The target is a BTB domain-containing protein from the fish Denticeps clupeoides, possibly just one domain of it. The site is mostly helical, with nonpolar and aromatic side chains set among charged ones.

Target sequence: MFLQDTKEQQTNRVEIKEMEPDVLKEILTYIYSGKAPNIRQMAAKLLAAADMYLLDRLKSMCEDTLCSSLTVDNAAETLILGDLHQAQHTKNDAVTFINVNAEEVTKTDGWTTLTDDHPHLITDLYQSLVSAVEPPAKRQRRF

The starting design is a 65-residue minibinder with a leading loop and two helices: PPPPGMLALPQLLRAIDRMPARTRRHMIRRNPGMSGRDRRRMVRFLRRLRRILHAMARELVAANA

Predicted structure:
Amino acid sequence: MFLQDTKEQQTNRVEIKEMEPDVLKEILTYIYSGKAPNIRQMAAKLLAAADMYLLDRLKSMCEDTLCSSLTVDNAAETLILGDLHQAQHTKNDAVTFINVNAEEVTKTDGWTTLTDDHPHLITDLYQSLVSAVEPPAKRQRRF
Amino acid sequence: PPPPGMLALPQLLRAIDRMPARTRRHMIRRNPGMSGRDRRRMVRFLRRLRRILHAMARELVAANA
Repeated sequence: MFLQDTKEQQTNRVEIKEMEPDVLKEILTYIYSGKAPNIRQMAAKLLAAADMYLLDRLKSMCEDTLCSSLTVDNAAETLILGDLHQAQHTKNDAVTFINVNAEEVTKTDGWTTLTDDHPHLITDLYQSLVSAVEPPAKRQRRF
Repeated sequence: PPPPGMLALPQLLRAIDRMPARTRRHMIRRNPGMSGRDRRRMVRFLRRLRRILHAMARELVAANA
């Protein structure tokens, strides 16, 4: 998607393809019917589009799909996606999944991308881990 | 008449027409340093997107008629 929320200047004359026709069709189907029948095939791309167009319910539907589909192989990429599109539920679930499965996730190609290109997310993973090991009495003080 | 639970074509086109203003505000908010030239490029993109979505919406509604 060439109109991502990036800092890079684009000349807007690039031959970069516009949003994929299948994703645009799914968005229209959602607006038309309130349903997104092909969401499982395109949840990541549809999340990006739903965030861009402020389709909050569609965005939540994409997050539910992504979170239910978390695996060792996709968890790091899913965290990056959730951060990029301000999808907090996706981000939170991916953080938890990665920390629970850290031995396996840290060996994936997605982890290499995370550490190389999105190192700020390592801080989020660490903070979540630190909070999870707090003494139970300290956590209960939040009441 | 449109199928139950679905928008009539005029309502669908109106929903599509509201998207550019919302999208423009969102992108400006997330990119506060966006230049005037980049804003104009964004507006041109959103106008083209609107035209594409209108054409696709007519096809979608016709296919379900």

All structures and binding outcomes here come from computation, and none has been measured. Each mutant changes the binder and is compared with the template, the best design so far.

What happens when phenylalanine 45, in helix 2, changes to isoleucine?

Prediction: The mutant ranks far lower. The phenylalanine only grazes target Glu18, but isoleucine finds no lasting contact and the binder shifts. Binder Thr23 leaves target Met52, and binder Arg30 loses its salt bridge to target Asp51. The ring may help position the binder.

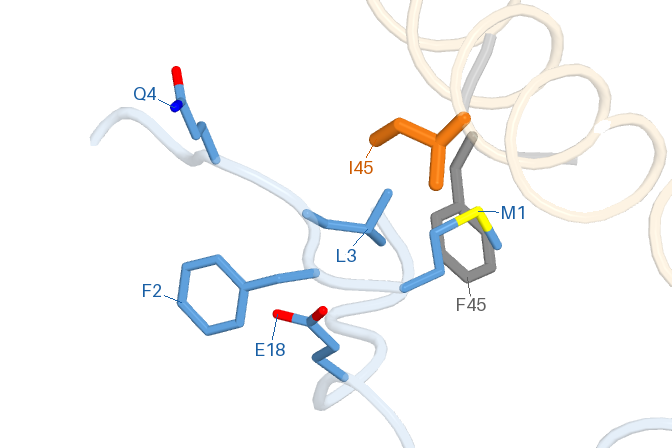
Phenylalanine 45 to isoleucine near target Phe2, Leu3 and Glu18, with the old side chain gray, the new one orange and target residues blue. Each close-up shows one of several predicted models, with close polar atoms joined by dashes; the text goes by what most predictions agree on, which may be fewer bonds.

How about arginine 41 to tyrosine together with leucine 53 to tryptophan?

Prediction: Predicted affinity falls sharply. In the template, these helix 2 residues touch target Thr11 and Leu24, respectively. With both replaced, the binder cannot be placed reliably. The rings may fit poorly, but neither mutation can be blamed alone.

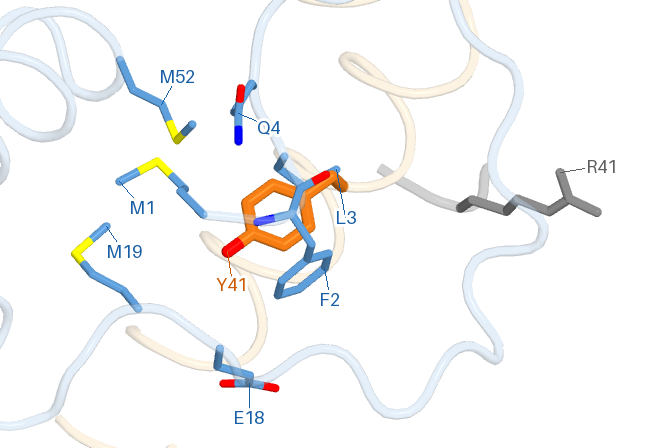
Arginine 41 to tyrosine, overlaid on the template pose near target Phe2, Leu3 and Glu18.

What does leucine 60 to glutamine do?

Prediction: It is predicted to weaken binding greatly. Binder Leu60, late in helix 2, rests against target Leu28 and Tyr32, and the mutant has no convincing pose. A polar amide is probably a poor partner for that greasy patch.

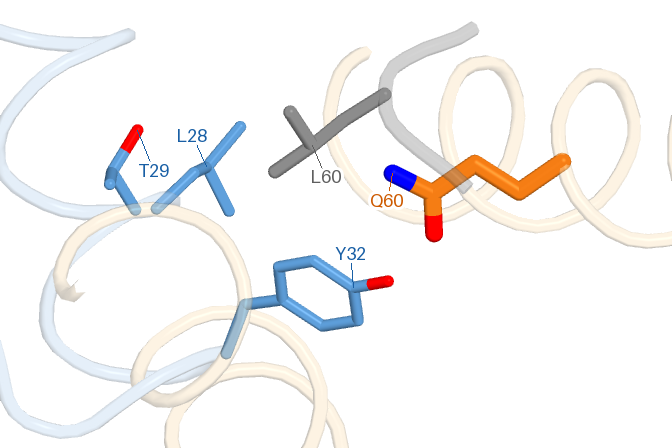
Leucine 60 to glutamine, overlaid on the template pose beside target Leu28, Thr29 and Tyr32.

What if leucine 7 to valine is paired with leucine 12 to phenylalanine?

Prediction: The pair is far inferior by the score. In the binder's loop, Leu7 touches target Ile31 and shares a backbone hydrogen bond with target Tyr32, while Leu12 in helix 1 contacts both. The mutant's placement is uncertain. Either a shorter branch or a larger ring could spoil this fit.

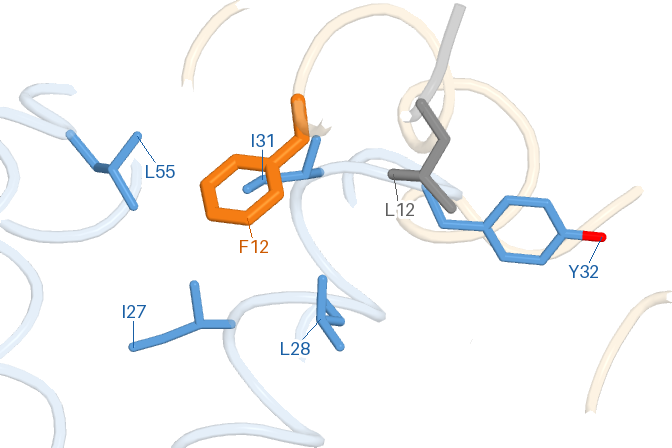
Leucine 12 to phenylalanine, overlaid on the template pose near target Leu28, Ile31 and Tyr32.

How does alanine 57 to isoleucine fare?

Prediction: It ranks much lower. The alanine's methyl group on helix 2 meets target Leu28, and with isoleucine no dependable pose emerges. There is probably too little room for a branched side chain.

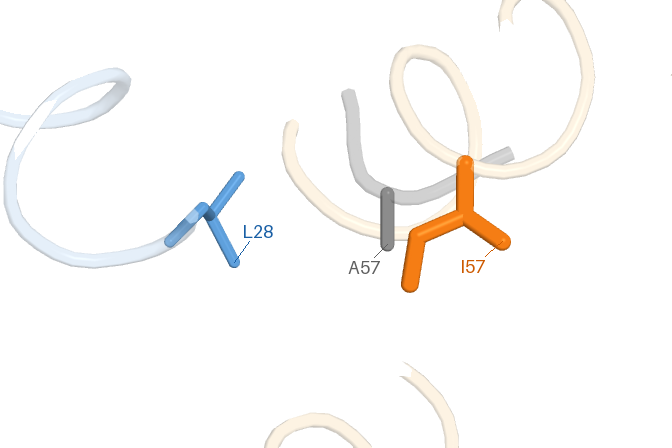
Alanine 57 to isoleucine, overlaid on the template pose beside target Leu28.

What follows from arginine 48 to tyrosine?

Prediction: Computed affinity falls steeply. This helix 2 arginine has no persistent target contact, yet replacing it leaves the binder's position in doubt. The contacts do not explain why.

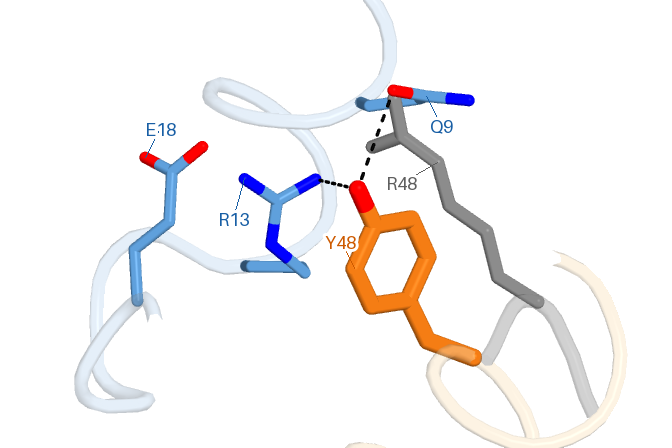
Arginine 48 to tyrosine, with target Gln9, Arg13 and Glu18.

What about arginine 30 to lysine with phenylalanine 45 to tyrosine?

Prediction: Predicted affinity rises, and this mutant becomes the template. The pose shifts, and position 30 in helix 1 gives up its links to target Asp51, Leu84 and Gln86. Binder Tyr45 now lies against target Ile16 and Glu18 and hydrogen bonds to target Tyr53 and the backbone of target Met19. The binder's own Met19 reaches target Leu55. Keeping the ring while adding a hydroxyl plausibly helps, though the two mutations' effects cannot be separated.

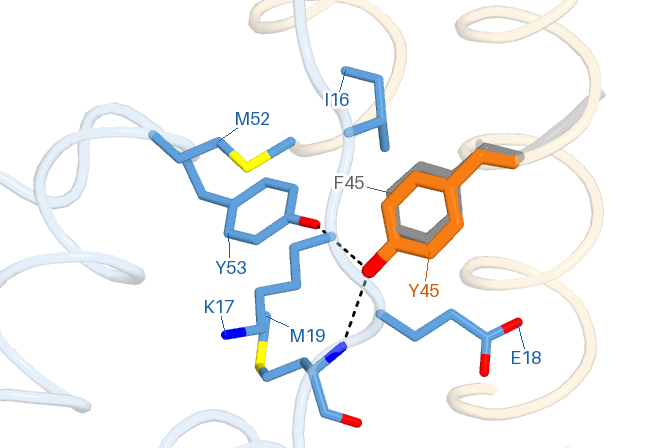
Phenylalanine 45 to tyrosine near target Ile16, Glu18, Met19 and Tyr53, with the old binder overlaid on the new pose.

What is the effect of methionine 27 to isoleucine, in helix 1?

Prediction: The mutant ranks higher and takes over as the template. Methionine only brushes target Val14, and isoleucine holds no steady contact. Elsewhere, binder Asp38 gains a salt bridge to target Arg13, while binder Leu49 and Val61 meet target Met19 and Tyr32, respectively. The benefit may be indirect, through how the helices settle.

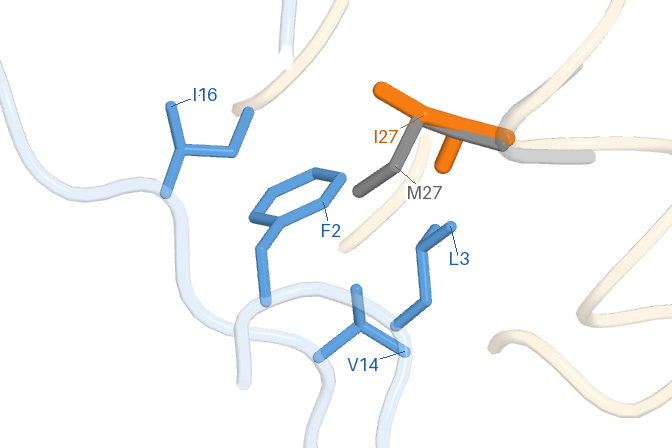
Methionine 27 to isoleucine, with target Phe2, Leu3, Val14 and Ile16.

How do methionine 6 to leucine and methionine 56 to tyrosine fare together?

Prediction: They are predicted to weaken binding substantially. Loop position 6 still touches target Tyr32 and Ser33, but position 56 in helix 2 loses target Leu24 and Leu28, keeping only Lys25. Other contacts rearrange, and the salt bridge to target Arg13 disappears. A rigid ring may follow this surface less well than flexible methionine, although either mutation could contribute.

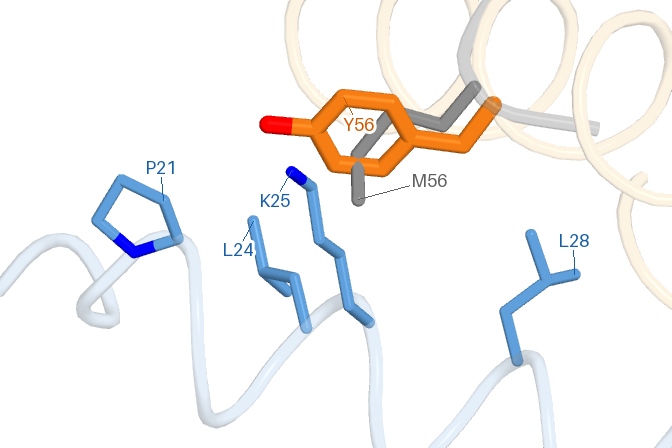
Methionine 56 to tyrosine, with target Pro21, Leu24, Lys25 and Leu28.

What comes of leucine 49 to tryptophan plus leucine 60 to tyrosine?

Prediction: Modelled affinity drops a long way. On helix 2, Leu49 sits against target Met19, Leu24 and Tyr53, and Leu60 against target Leu28 and Tyr32. The mutant has no trustworthy pose, perhaps because one or both rings crowd these patches.

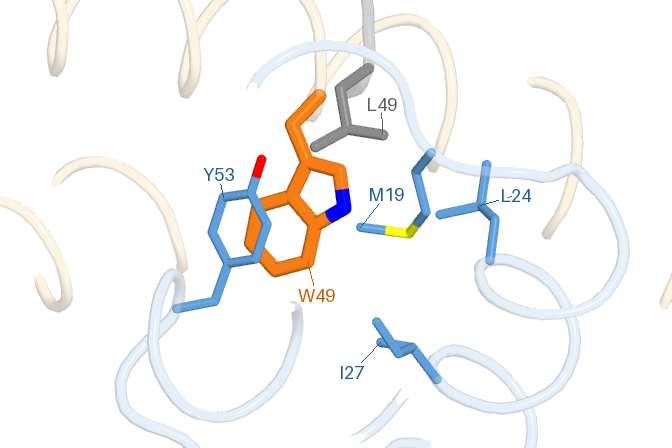
Leucine 49 to tryptophan, with target Met19, Leu24, Ile27 and Tyr53.

And leucine 49 to methionine?

Prediction: This mutant is inferior by the score. Methionine keeps target Leu24 but loses target Met19 and Tyr53, and the salt bridge to target Arg13 goes too. Both side chains are nonpolar, so leucine's shape seems to matter.

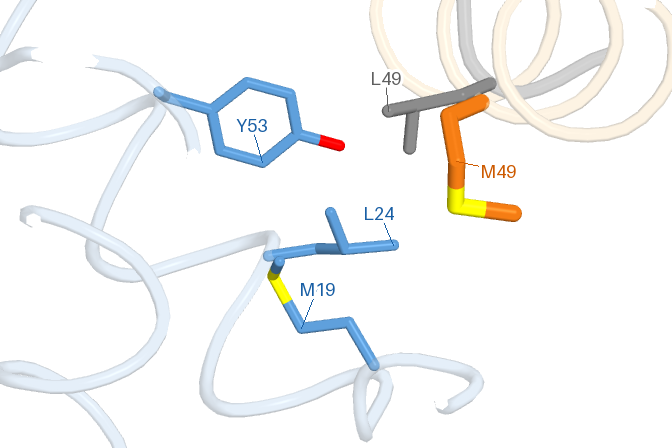
Leucine 49 to methionine, with target Met19, Leu24 and Tyr53.

Where does leucine 7 to glutamine rank?

Prediction: It ranks far below the template. Leucine covers target Ile31 beside the backbone hydrogen bond to target Tyr32, whereas the mutant cannot be placed with confidence. Glutamine has the same backbone groups, so the loop probably depends on nonpolar packing as well.

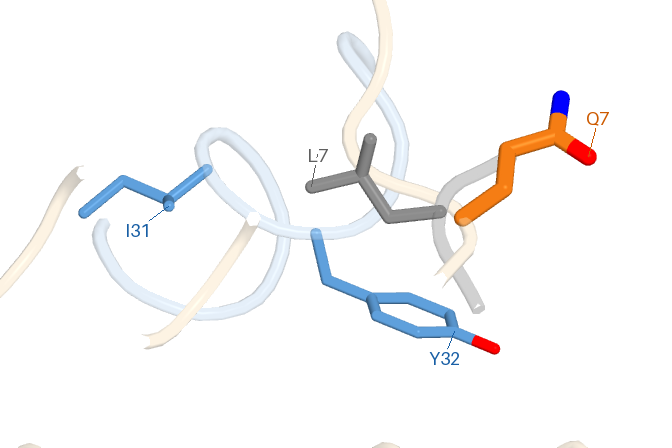
Leucine 7 to glutamine, with target Ile31 and Tyr32.

What happens with proline 20 to isoleucine?

Prediction: The mutation is predicted to strengthen binding and joins the template. Neither residue steadily touches the target. Binder Tyr45 and Arg48 gain contact with target Met19, and the Tyr45 hydrogen bond to target Tyr53 reappears, while some packing on target Val14 and Leu54 is lost. Proline constrains the backbone, so replacing it may let helix 1 adjust.

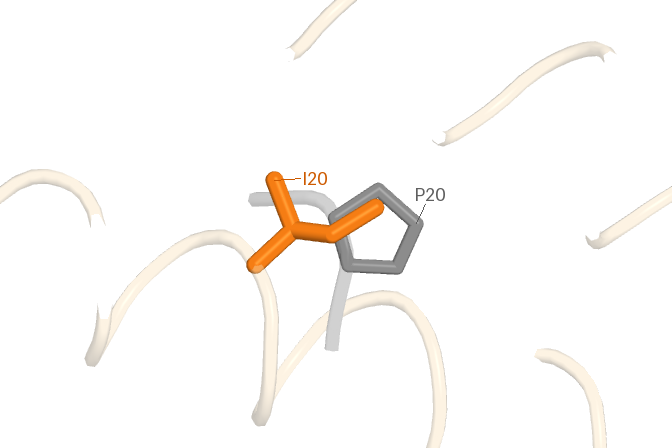
Proline 20 to isoleucine, with no target residue near enough to draw.

How does arginine 48 to aspartate compare?

Prediction: Predicted affinity is essentially unchanged, and the template stays. Position 48 and binder Tyr45 both lose contact with target Met19. Neither that packing nor the positive charge appears essential.

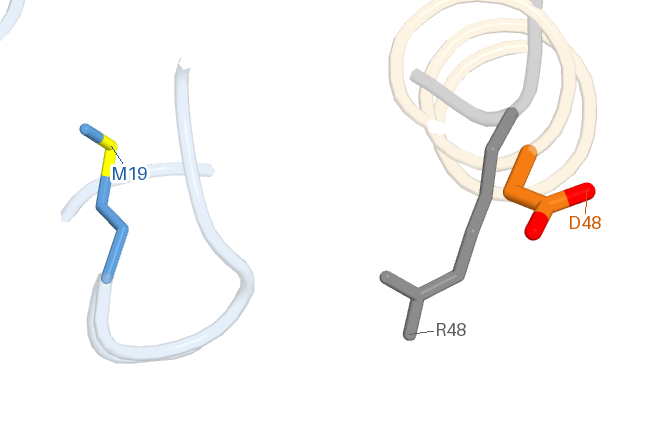
Arginine 48 to aspartate, with target Met19.

What does leucine 49 to tryptophan do on its own?

Prediction: Expected affinity falls. Tryptophan retains target Met19 and Leu24 but trades target Tyr53 for Glu18. Binder Tyr45 also loses its hydrogen bond to target Tyr53, suggesting that the large ring disturbs its neighbor one helical turn away.

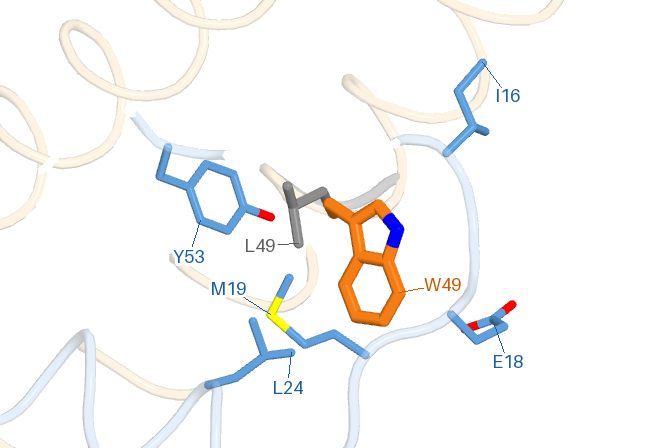
Leucine 49 to tryptophan near target Glu18, Met19, Leu24 and Tyr53, with the old binder overlaid on the new pose.

What about threonine 23 to valine, in helix 1?

Prediction: The mutant ranks about level and is not carried forward. Valine keeps target Tyr53 and exchanges target Met52 for Leu54. The side chains are similar in size, and threonine's hydroxyl seems dispensable.

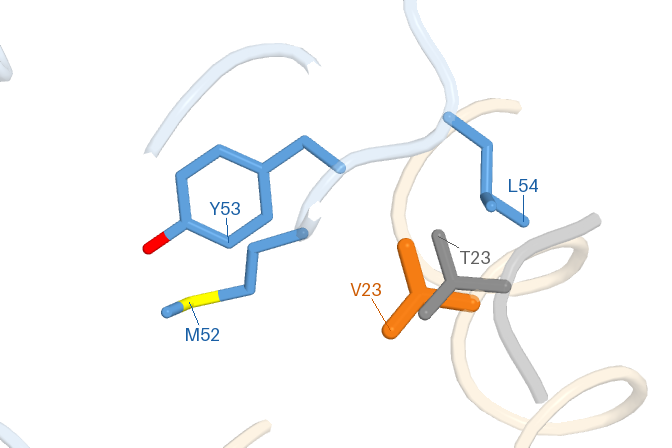
Threonine 23 to valine, with target Met52, Tyr53 and Leu54.

How does the design respond to arginine 48 to tryptophan?

Prediction: The two are comparable by the score, so arginine stays. Tryptophan loses the contact with target Met19 and finds no stable replacement, again suggesting that this contact contributes little.

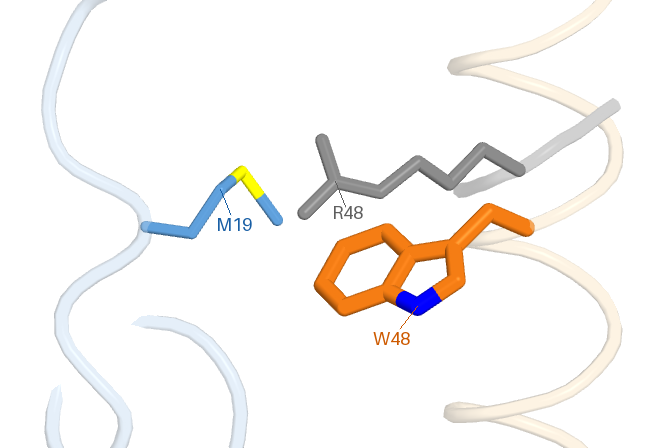
Arginine 48 to tryptophan, with target Met19.

What results from alanine 57 to tryptophan?

Prediction: Predicted affinity falls heavily. Tryptophan reaches target Tyr32 as well as Leu28, but binder Met6 loses target Tyr32 and Ser33, and binder Leu7 loses target Ile31. The ring seems to displace the loop. As with isoleucine here, bulk is the likely problem.

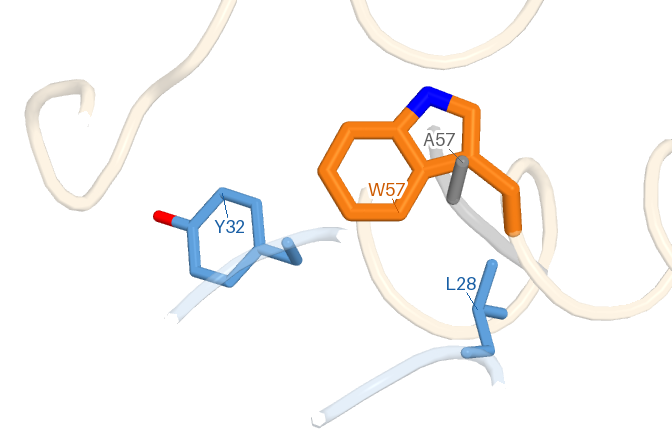
Alanine 57 to tryptophan, with target Leu28 and Tyr32.

The best design overall combines proline 20 to isoleucine, methionine 27 to isoleucine, arginine 30 to lysine and phenylalanine 45 to tyrosine. It ranks far above the start and has a confidently predicted interface. In that final model, binder Ile27, Met34 and Asp38 also touch target Leu3.

Final sequence: PPPPGMLALPQLLRAIDRMIARTRRHIIRKNPGMSGRDRRRMVRYLRRLRRILHAMARELVAANA

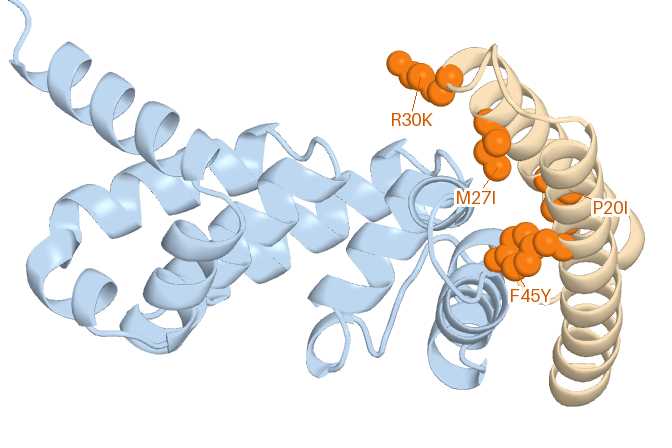
The final complex, with the target pale blue, the binder pale orange and side chains that differ from the start as orange spheres.

For this target, the predictions favor a closely fitted nonpolar face. Binder Leu7 and Leu12 cover target Ile31 and Tyr32, supported by the loop's backbone hydrogen bond. Binder Leu53, Met56 and Leu60 follow target Leu24, Leu28 and Tyr32, though positions 12, 53 and 56 were changed only in double mutants. Position 57 does best as a small alanine, and position 49 as a leucine against target Met19, Leu24 and Tyr53. At position 45, the top designs carry a tyrosine that can both pack and hydrogen bond to target Tyr53.

The predictions also favor isoleucine at binder positions 20 and 27, probably for indirect reasons. Position 23 accepts valine, and position 48 accepts aspartate or tryptophan, although tyrosine there ranks far lower in the starting design. They argue against polar replacements at 7 and 60, extra bulk at 57, methionine or tryptophan at 49, and losing the ring at 45.